Interviewer: The target is a Bacteroidota transcriptional regulator, the AbiEi antitoxin of a type IV toxin-antitoxin system: MILPFQSQPISHQVLMSLLKDYKRPNDKINELVKDDKLIPLKRGVYIWNSAQQPENFTIANALYGPSYISVESALSFHSIIPEQVFGITSMTTKQSKVFDNRICRFEYKHLTTPYFSFGIKQEKLREDQFALVACSEKALFDKIITTSGILFRSEQAASEFLLENMRMDEEQLKSFDIEMMQSWIIDAPKKESLSFTIKAIEKL

The starting nanobody, numbered sequentially along its chain, is: QVQLQESGGGLVQPGGSLRLSCAASGDILSFSQLGWYRQSPGKQRELVATINFAGLTFHVYSVKGRFTISRENAKNAWYLQMNSLKPEDTGVYYCHADDSDDDDSWGQGTQVTVSS

Predicted starting complex, target first:
Amino acid sequence: MILPFQSQPISHQVLMSLLKDYKRPNDKINELVKDDKLIPLKRGVYIWNSAQQPENFTIANALYGPSYISVESALSFHSIIPEQVFGITSMTTKQSKVFDNRICRFEYKHLTTPYFSFGIKQEKLREDQFALVACSEKALFDKIITTSGILFRSEQAASEFLLENMRMDEEQLKSFDIEMMQSWIIDAPKKESLSFTIKAIEKL
Amino acid sequence: QVQLQESGGGLVQPGGSLRLSCAASGDILSFSQLGWYRQSPGKQRELVATINFAGLTFHVYSVKGRFTISRENAKNAWYLQMNSLKPEDTGVYYCHADDSDDDDSWGQGTQVTVSS
């Protein structure tokens, strides 16, 4: 018998209900973990070890929320930067946290509302797999905001960060929605750095 | 902690319909799974249906085709439409949200009674 939830994370409570016909469902869960059929992600959250295993972005959304994928993870997803990124970084309104499990390292960085809520999109990763991911503009802003030591005092500094440090794709940067980005700044930290970033993008 | 409140329970004849609602005090989009459970007299609480943030649903076999879970993100609410009710559907129905960093959230329950 194939149990449901093969392509999404499953909570302990749902799992106990699915296994209710076993005399000791908690013992069955422990057996499934020992037999490498069930992978614990954190206390009370699991995935089946199967070919339909959830996408890592989907796991990240389920593991700690409210949250969305951002910074290098989202920039790489949108092909803005050339590097592949193996750890997953998300933004959240809750306290910053890290989960380092068998699947990968999941990092969550704190942002406040209303800025947190801007630029979040639901992305289809494959059939029946979705994740909340920052759009490219928001992923860039989140990177600047959440990285200690990034402060721009000039358009040139911002341009060097975008093109030399991050090696962002110039053609895609030219397509960024400047009006939308400008509308976010009043609610964001590092306003001067973000403003210089917009100016650098406008000159491309 | 998110607070959950069920409504919509009541007494109904076999073959009838009820719509249960769960109202949440917080943003439901961030929960990995929302659900409905029920507890019949003398039995353990059992899963009825789940829905994830993308709208993917699961219904247990005994209710598939009769019950439909749905969600309304803008209202921070989710629902259980129960059609073709049978006496064996009688029980207390609880809404449930899987809180990713705390214990799960449960409503206090709403009674559904299906009898002539």

Designer: None of these binders has been made or tested, so every structure and binding effect is a prediction.

Interviewer: The first round is Gln33His+Ala54Leu+Ser100Ile. What do the original residues touch?

Designer: Gln33 in CDR1 grazes the target, and Ala54 in CDR2 rests on its Phe130. Ser100 in CDR3 hydrogen-bonds with target Lys42 and Gly65 and packs against Leu63 and Tyr64. Predicted affinity decreases sharply, with no reliable pose. Losing the serine hydroxyl may matter, but the mutations can't be separated.

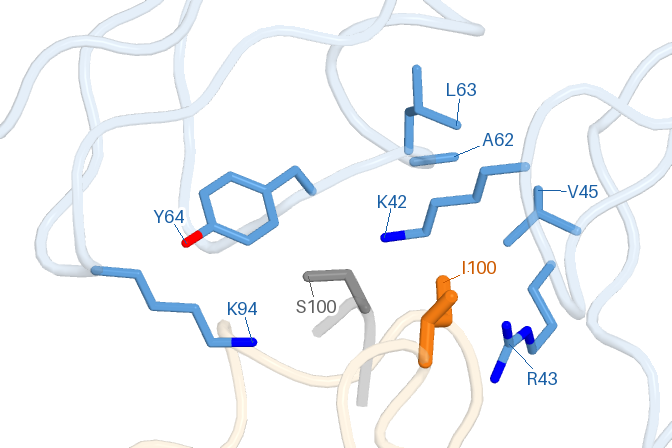
Ser100Ile near target Lys42, Leu63 and Tyr64, with the old side chain gray, the new one orange and target residues blue. Throughout, dashed lines are the polar contacts of just the one model drawn; some don't hold up in repeat predictions, and the text doesn't count them.

Interviewer: What about Ser32Asp+Asp101Ala?

Designer: Ser32 in CDR1 lies against target Ala62, while Asp101 in CDR3 contacts Tyr64 and forms a salt bridge with Lys94. The modelled interface deteriorates, and the binder's placement becomes uncertain. Removing the salt bridge or putting a charge beside the alanine could be responsible.

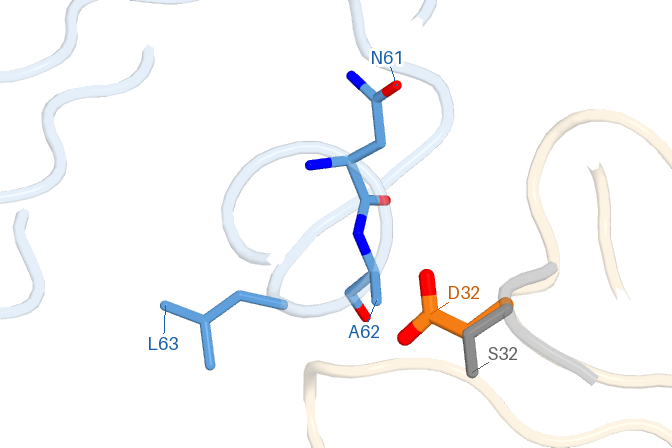
Ser32Asp, laid onto the earlier pose, near target Asn61, Ala62 and Leu63.

Interviewer: And Phe53Leu alone?

Designer: Phe53 in CDR2 sits against target Phe130 and Ala131. The variant is predicted to bind more weakly and has no dependable pose. In this arrangement, leucine probably covers that hydrophobic patch less well than a ring.

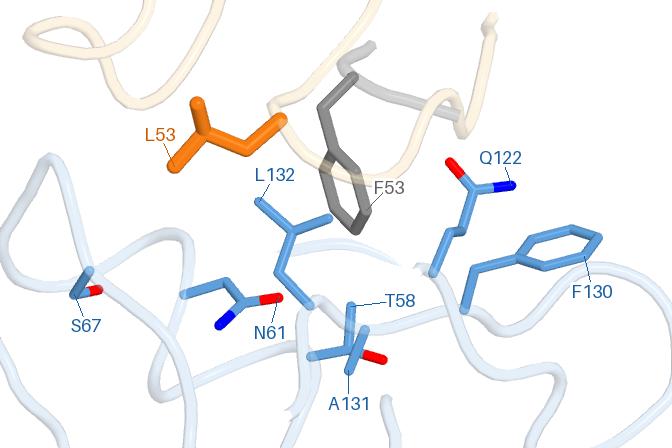
Phe53Leu near target Phe130, Ala131 and Leu132.

Interviewer: What happens with Phe53Leu+His96Lys?

Designer: This also replaces His96 in CDR3, which leans on target Gln13. Predicted affinity decreases steeply, again without a trustworthy pose. The drop exceeds that for Phe53Leu alone, suggesting that the flexible, charged lysine adds its own cost.

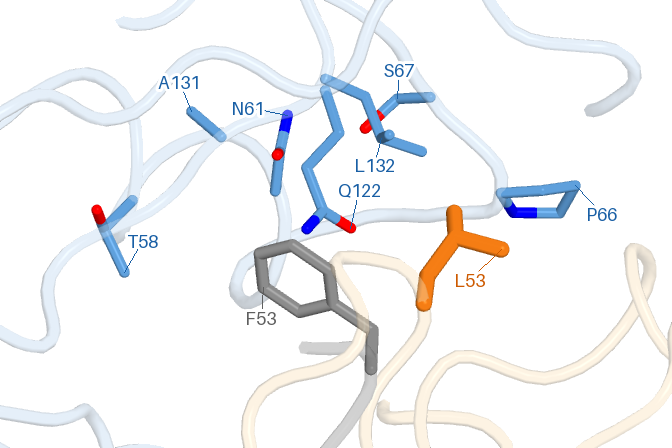
Phe53Leu near target Asn61, Pro66 and Leu132.

Interviewer: Next is Asn52Arg+Ala54Leu, both in CDR2.

Designer: Asn52 brushes target Gln8, and Ala54 contacts Phe130. The modelled interface deteriorates badly, leaving no clear placement. Both replacements are larger, so crowding is plausible. The starting design remains the running best.

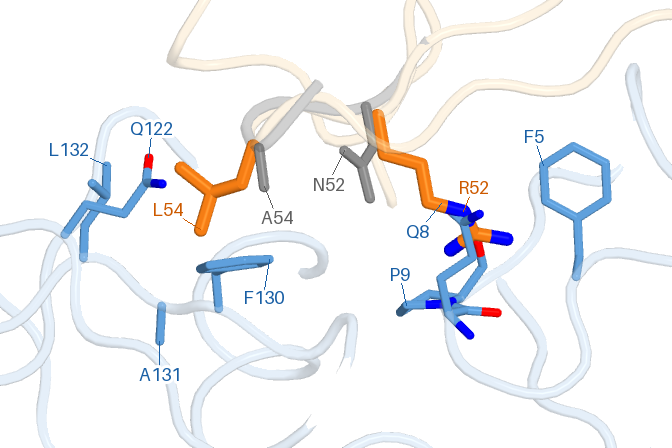
Asn52Arg+Ala54Leu, laid onto the earlier pose, near target Gln8 and Phe130.

Interviewer: How does Ser32Val+Asp98Leu fare?

Designer: Ser32 touches target Ala62, and Asp98 in CDR3 touches Ser11. Predicted affinity increases, making this the running best. Val32 packs against target Gly65, while Leu98 only skims Ser11. Binder Gln33 gains a hydrogen bond to target Ser11, and binder Leu47 and Phe53 meet target Val14 and Pro66, respectively. Better packing may outweigh the lost salt bridges to target Lys20 and Lys94, though neither mutation can take sole credit.

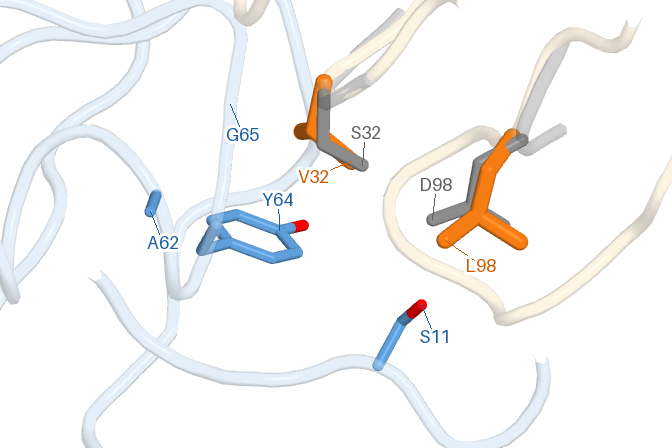
Ser32Val+Asp98Leu, with the old binder laid onto the variant's pose, near target Ser11, Ala62 and Gly65.

Interviewer: From there, what does Leu29Ser do?

Designer: Leu29 in CDR1 has only a glancing contact with target Pro66. Predicted affinity is essentially unchanged. Serine touches the proline just as lightly, so the side chain seems to matter little in this pose. The running best keeps leucine.

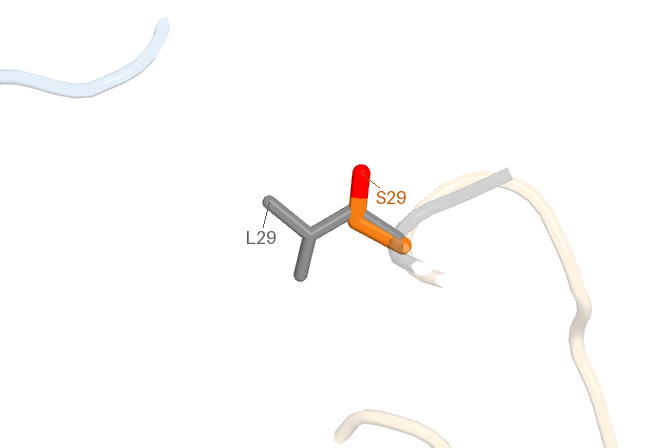
Leu29Ser, with no target residue close enough to be drawn.

Interviewer: Then comes Thr50Ile+Ser100Phe+Asp101Met.

Designer: Thr50 in CDR2 lies loosely beside target Phe5, Gln8 and Val14. Ser100 hydrogen-bonds with target Lys42 and Gly65, and Asp101 pairs with Lys94. This variant is predicted to bind far more weakly, with no credible pose. Hydrophobic side chains can't replace the serine's hydroxyl or the aspartate's charge, which may explain it.

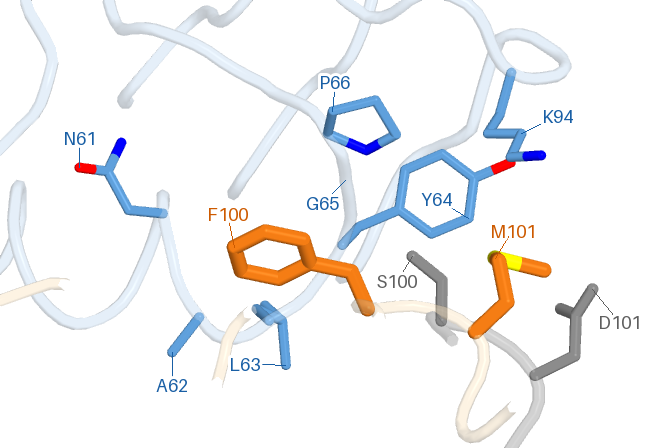
Ser100Phe+Asp101Met near target Tyr64, Gly65 and Lys94.

Interviewer: What about Val32Ser+Asn52Arg?

Designer: Val32 rests on target Gly65, and Asn52 just reaches Gln8. Predicted affinity decreases greatly, and the pose is unresolved. Both variants with Arg52 lose their placement, which casts suspicion on its bulk or charge, but it never appears alone.

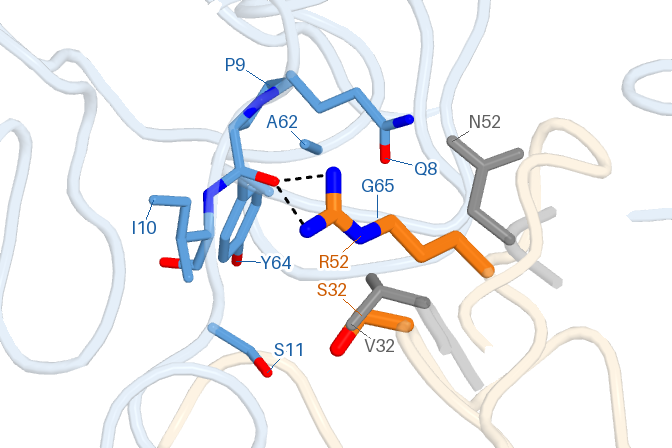
Val32Ser+Asn52Arg near target Gln8, Ala62 and Gly65.

Interviewer: And Leu56Tyr?

Designer: Leu56 in CDR2 packs against target Gln8 and Phe130. The modelled interface improves, and this becomes the running best. Tyr56 contacts target Ser7, Thr58 and Phe130, with hydrogen bonds to Thr58, Gln129 and the Phe130 backbone. Binder Phe58 also reaches target Leu18. Tyrosine probably suits this mixed surface because it combines hydrophobic packing with hydrogen bonding.

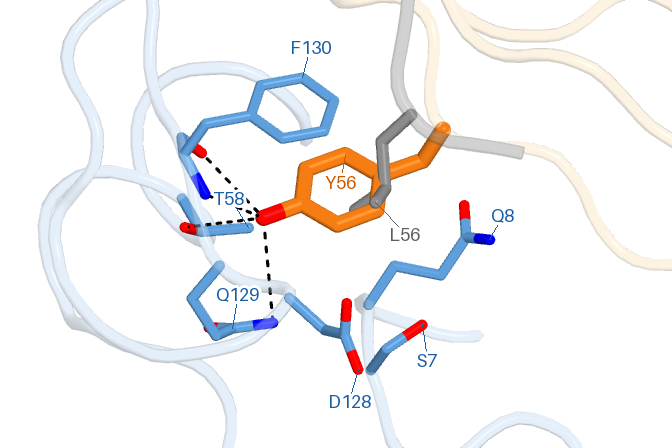
Leu56Tyr near target Ser7, Thr58, Gln129 and Phe130.

Interviewer: Next is Leu29Phe+Leu34Ile+Ala54Asn.

Designer: Leu29 grazes target Pro66, Leu34 in CDR1 has no lasting contact, and Ala54 now sits against target Asn61 and Leu132. Predicted affinity decreases markedly. Neither Phe29 nor Ile34 holds on to the target, while Asn54 touches its Phe130 and makes a backbone hydrogen bond to Gln122. Binder Val32 and Leu47 lose their packing on target Gly65 and Val14, perhaps because CDR1 is reshaped.

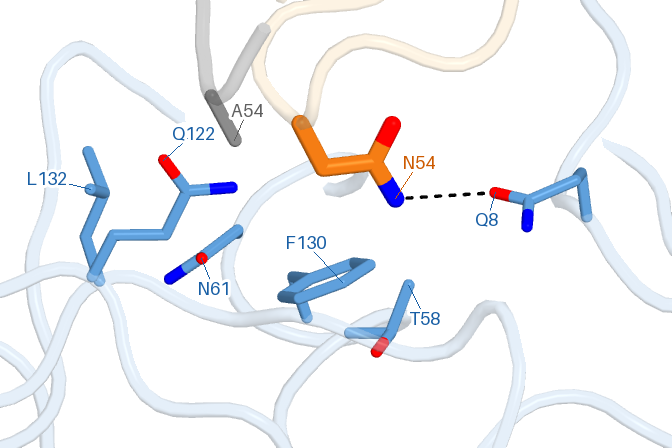
Ala54Asn near target Asn61, Gln122, Phe130 and Leu132.

Interviewer: What does Leu29Met+Ser30Ile+Val32Arg do to CDR1?

Designer: Leu29 and Ser30 skim target Pro66, and Val32 packs on Gly65. The modelled interface deteriorates severely. The new residues make only faint contacts, Arg32 with target Gln13. In the binder's framework, Tyr37 leaves target Gln13 and Leu47 loses a backbone hydrogen bond to Ser17. The added bulk may unseat the binder.

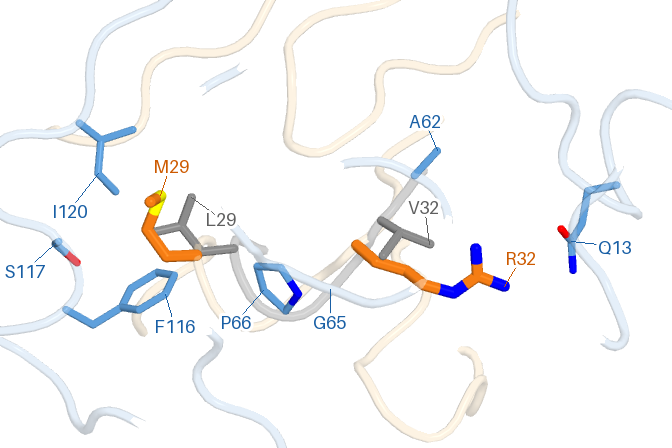
Leu29Met+Val32Arg near target Gln13, Gly65, Pro66 and Phe116.

Interviewer: And Val32Tyr by itself?

Designer: Again the valine against target Gly65 is replaced. The result is predicted to bind much more weakly. Tyr32 merely brushes target Ser11, Val45 and Ala62, and binder Phe53 comes off target Pro66. With these neighbours, the ring apparently finds no snug fit.

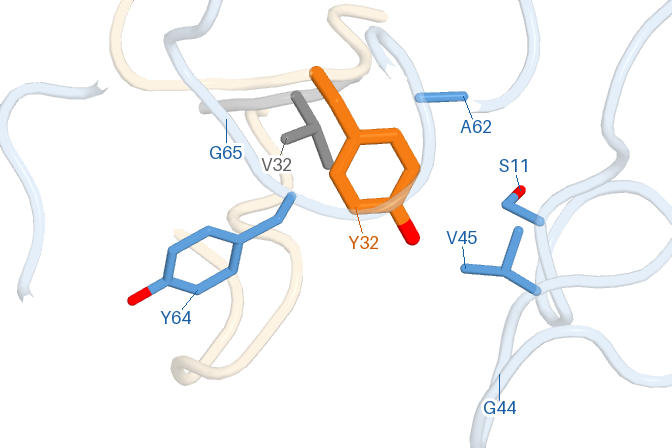
Val32Tyr near target Ser11, Val45, Ala62 and Gly65.

Interviewer: How about Val32Glu+Gln33Asp?

Designer: Besides Val32 on target Gly65, this replaces Gln33, which hydrogen-bonds to target Ser11. Predicted affinity decreases. Glu32 forms salt bridges with target Lys42 and Lys94, but Asp33 loses the hydrogen bond, and binder Leu47 loses its own to target Ser17. Charged groups pay to shed water, so the new pairs may not cover the losses.

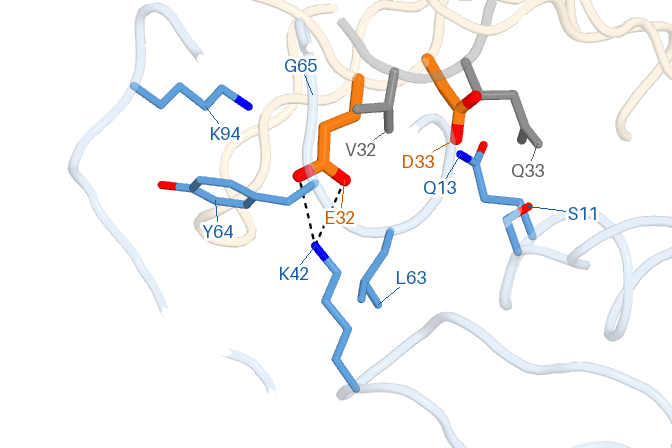
Val32Glu+Gln33Asp near target Ser11, Lys42 and Lys94.

Interviewer: What happens with Val32Tyr+Phe53Leu+Ala54Asn?

Designer: Val32 contacts target Gly65, Phe53 contacts Pro66 and Leu132, and Ala54 contacts Asn61 and Leu132. The modelled interface improves greatly, giving a new running best in a shifted pose. Tyr32 packs against target Lys42 and Val45, and Leu53 against Ala62 and Tyr64. Asn54 hydrogen-bonds to target Gln8 and the Thr58 backbone. Binder Ser30 gains a backbone hydrogen bond to target Lys94, and binder Leu29 settles on Pro66, although some framework contacts go.

Each mutation has appeared in a variant with lower predicted affinity, so they seem to depend on their context. Perhaps the smaller leucine permits a shift that gives the tyrosine and asparagine suitable partners.

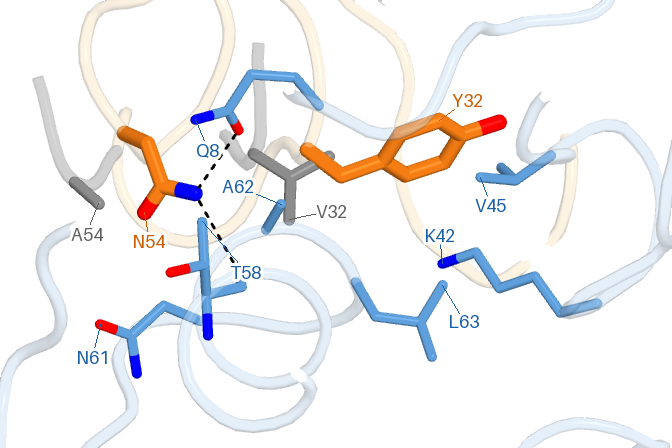
Val32Tyr and Ala54Asn near target Gln8, Lys42, Val45 and Thr58.

Interviewer: On that design, what does Asp101Trp do?

Designer: Asp101 now forms a salt bridge with target Lys97. Predicted affinity decreases substantially. Trp101 packs against target Tyr64 and Lys97, but the charge pair is gone, and binder Ser30 loses its hold on target Lys94. This lysine-rich patch seems to prefer a small acid to a large ring.

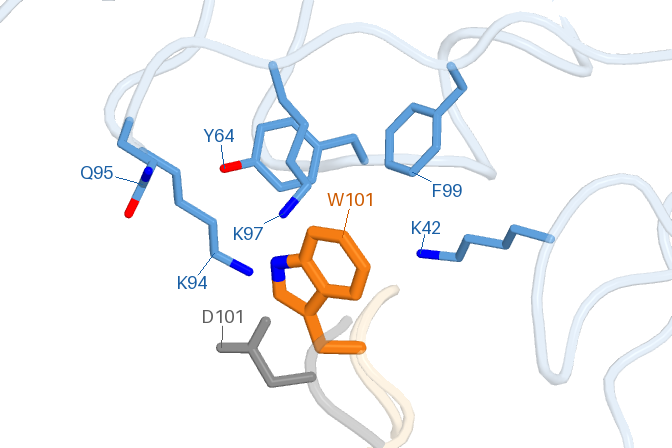
Asp101Trp near target Tyr64, Lys94 and Lys97.

Interviewer: And Leu29Pro?

Designer: Leu29 lies against target Pro66. The variant is predicted to bind far more weakly. The pose moves, with Pro29 only grazing target Pro66 and Leu132, while binder Ser30 and Tyr32 lose target Lys94 and Lys42, respectively. Since serine is tolerated here in the earlier pose, proline's backbone constraint may be the problem, though the leucine's packing may also count now.

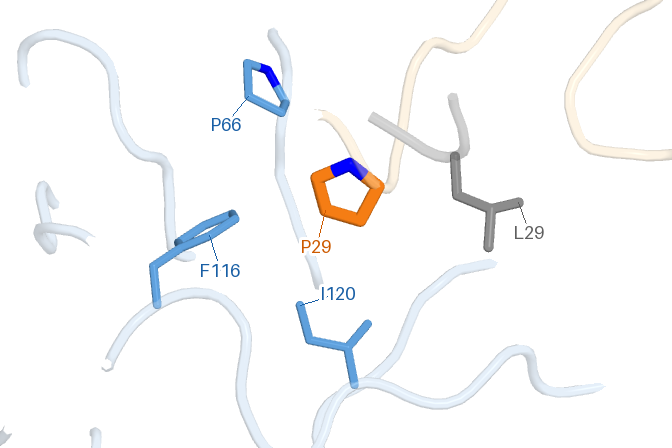
Leu29Pro, with the old binder laid onto the variant's pose, near target Pro66, Phe116 and Ile120.

Interviewer: Which design is best overall?

Designer: The one carrying Ser32Tyr+Phe53Leu+Ala54Asn+Leu56Tyr+Asp98Leu relative to the start. It is predicted to bind far more tightly, with a confidently modelled interface: QVQLQESGGGLVQPGGSLRLSCAASGDILSFYQLGWYRQSPGKQRELVATINLNGYTFHVYSVKGRFTISRENAKNAWYLQMNSLKPEDTGVYYCHALDSDDDDSWGQGTQVTVSS

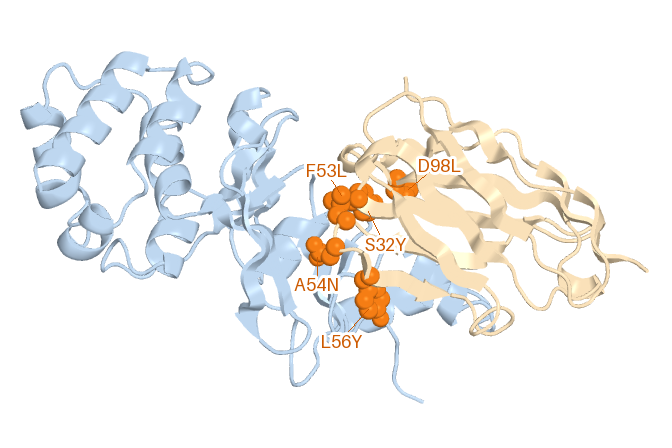
The whole final complex, with the target pale blue, the binder pale orange and side chains that differ from the start as orange spheres.

Interviewer: So what does this target want from a binder?

Designer: The predictions favor hydrophobic packing supported by well-placed polar groups. In CDR1, that means Leu29 on target Pro66, the Ser30 backbone bonded to target Lys94, Gln33 bonded to target Ser11, and aromatic Tyr32 against target Lys42 and Val45. That tyrosine is favored together with Leu53, on target Ala62 and Tyr64, and Asn54, which joins Asn52 in hydrogen-bonding to target Gln8.

Position 56 favors a ring with a hydroxyl, which in the final pose packs on target Phe5 and bonds to its backbone. Binder Phe58 and Leu47 cover the hydrophobic surface around target Val14, and Leu98 rests on target Gln13. CDR3 also favors a small Ser100 beside target Tyr64, with acidic Asp101 and Asp102 facing target Lys97 and Arg43.

The predictions argue against proline at binder position 29, tryptophan at 101, and Tyr32 or Leu53 introduced alone. Charges at 32, arginine at 52, leucine at 54, lysine at 96 and large hydrophobic residues at 100 also look unfavorable, though that evidence comes only from combined mutations.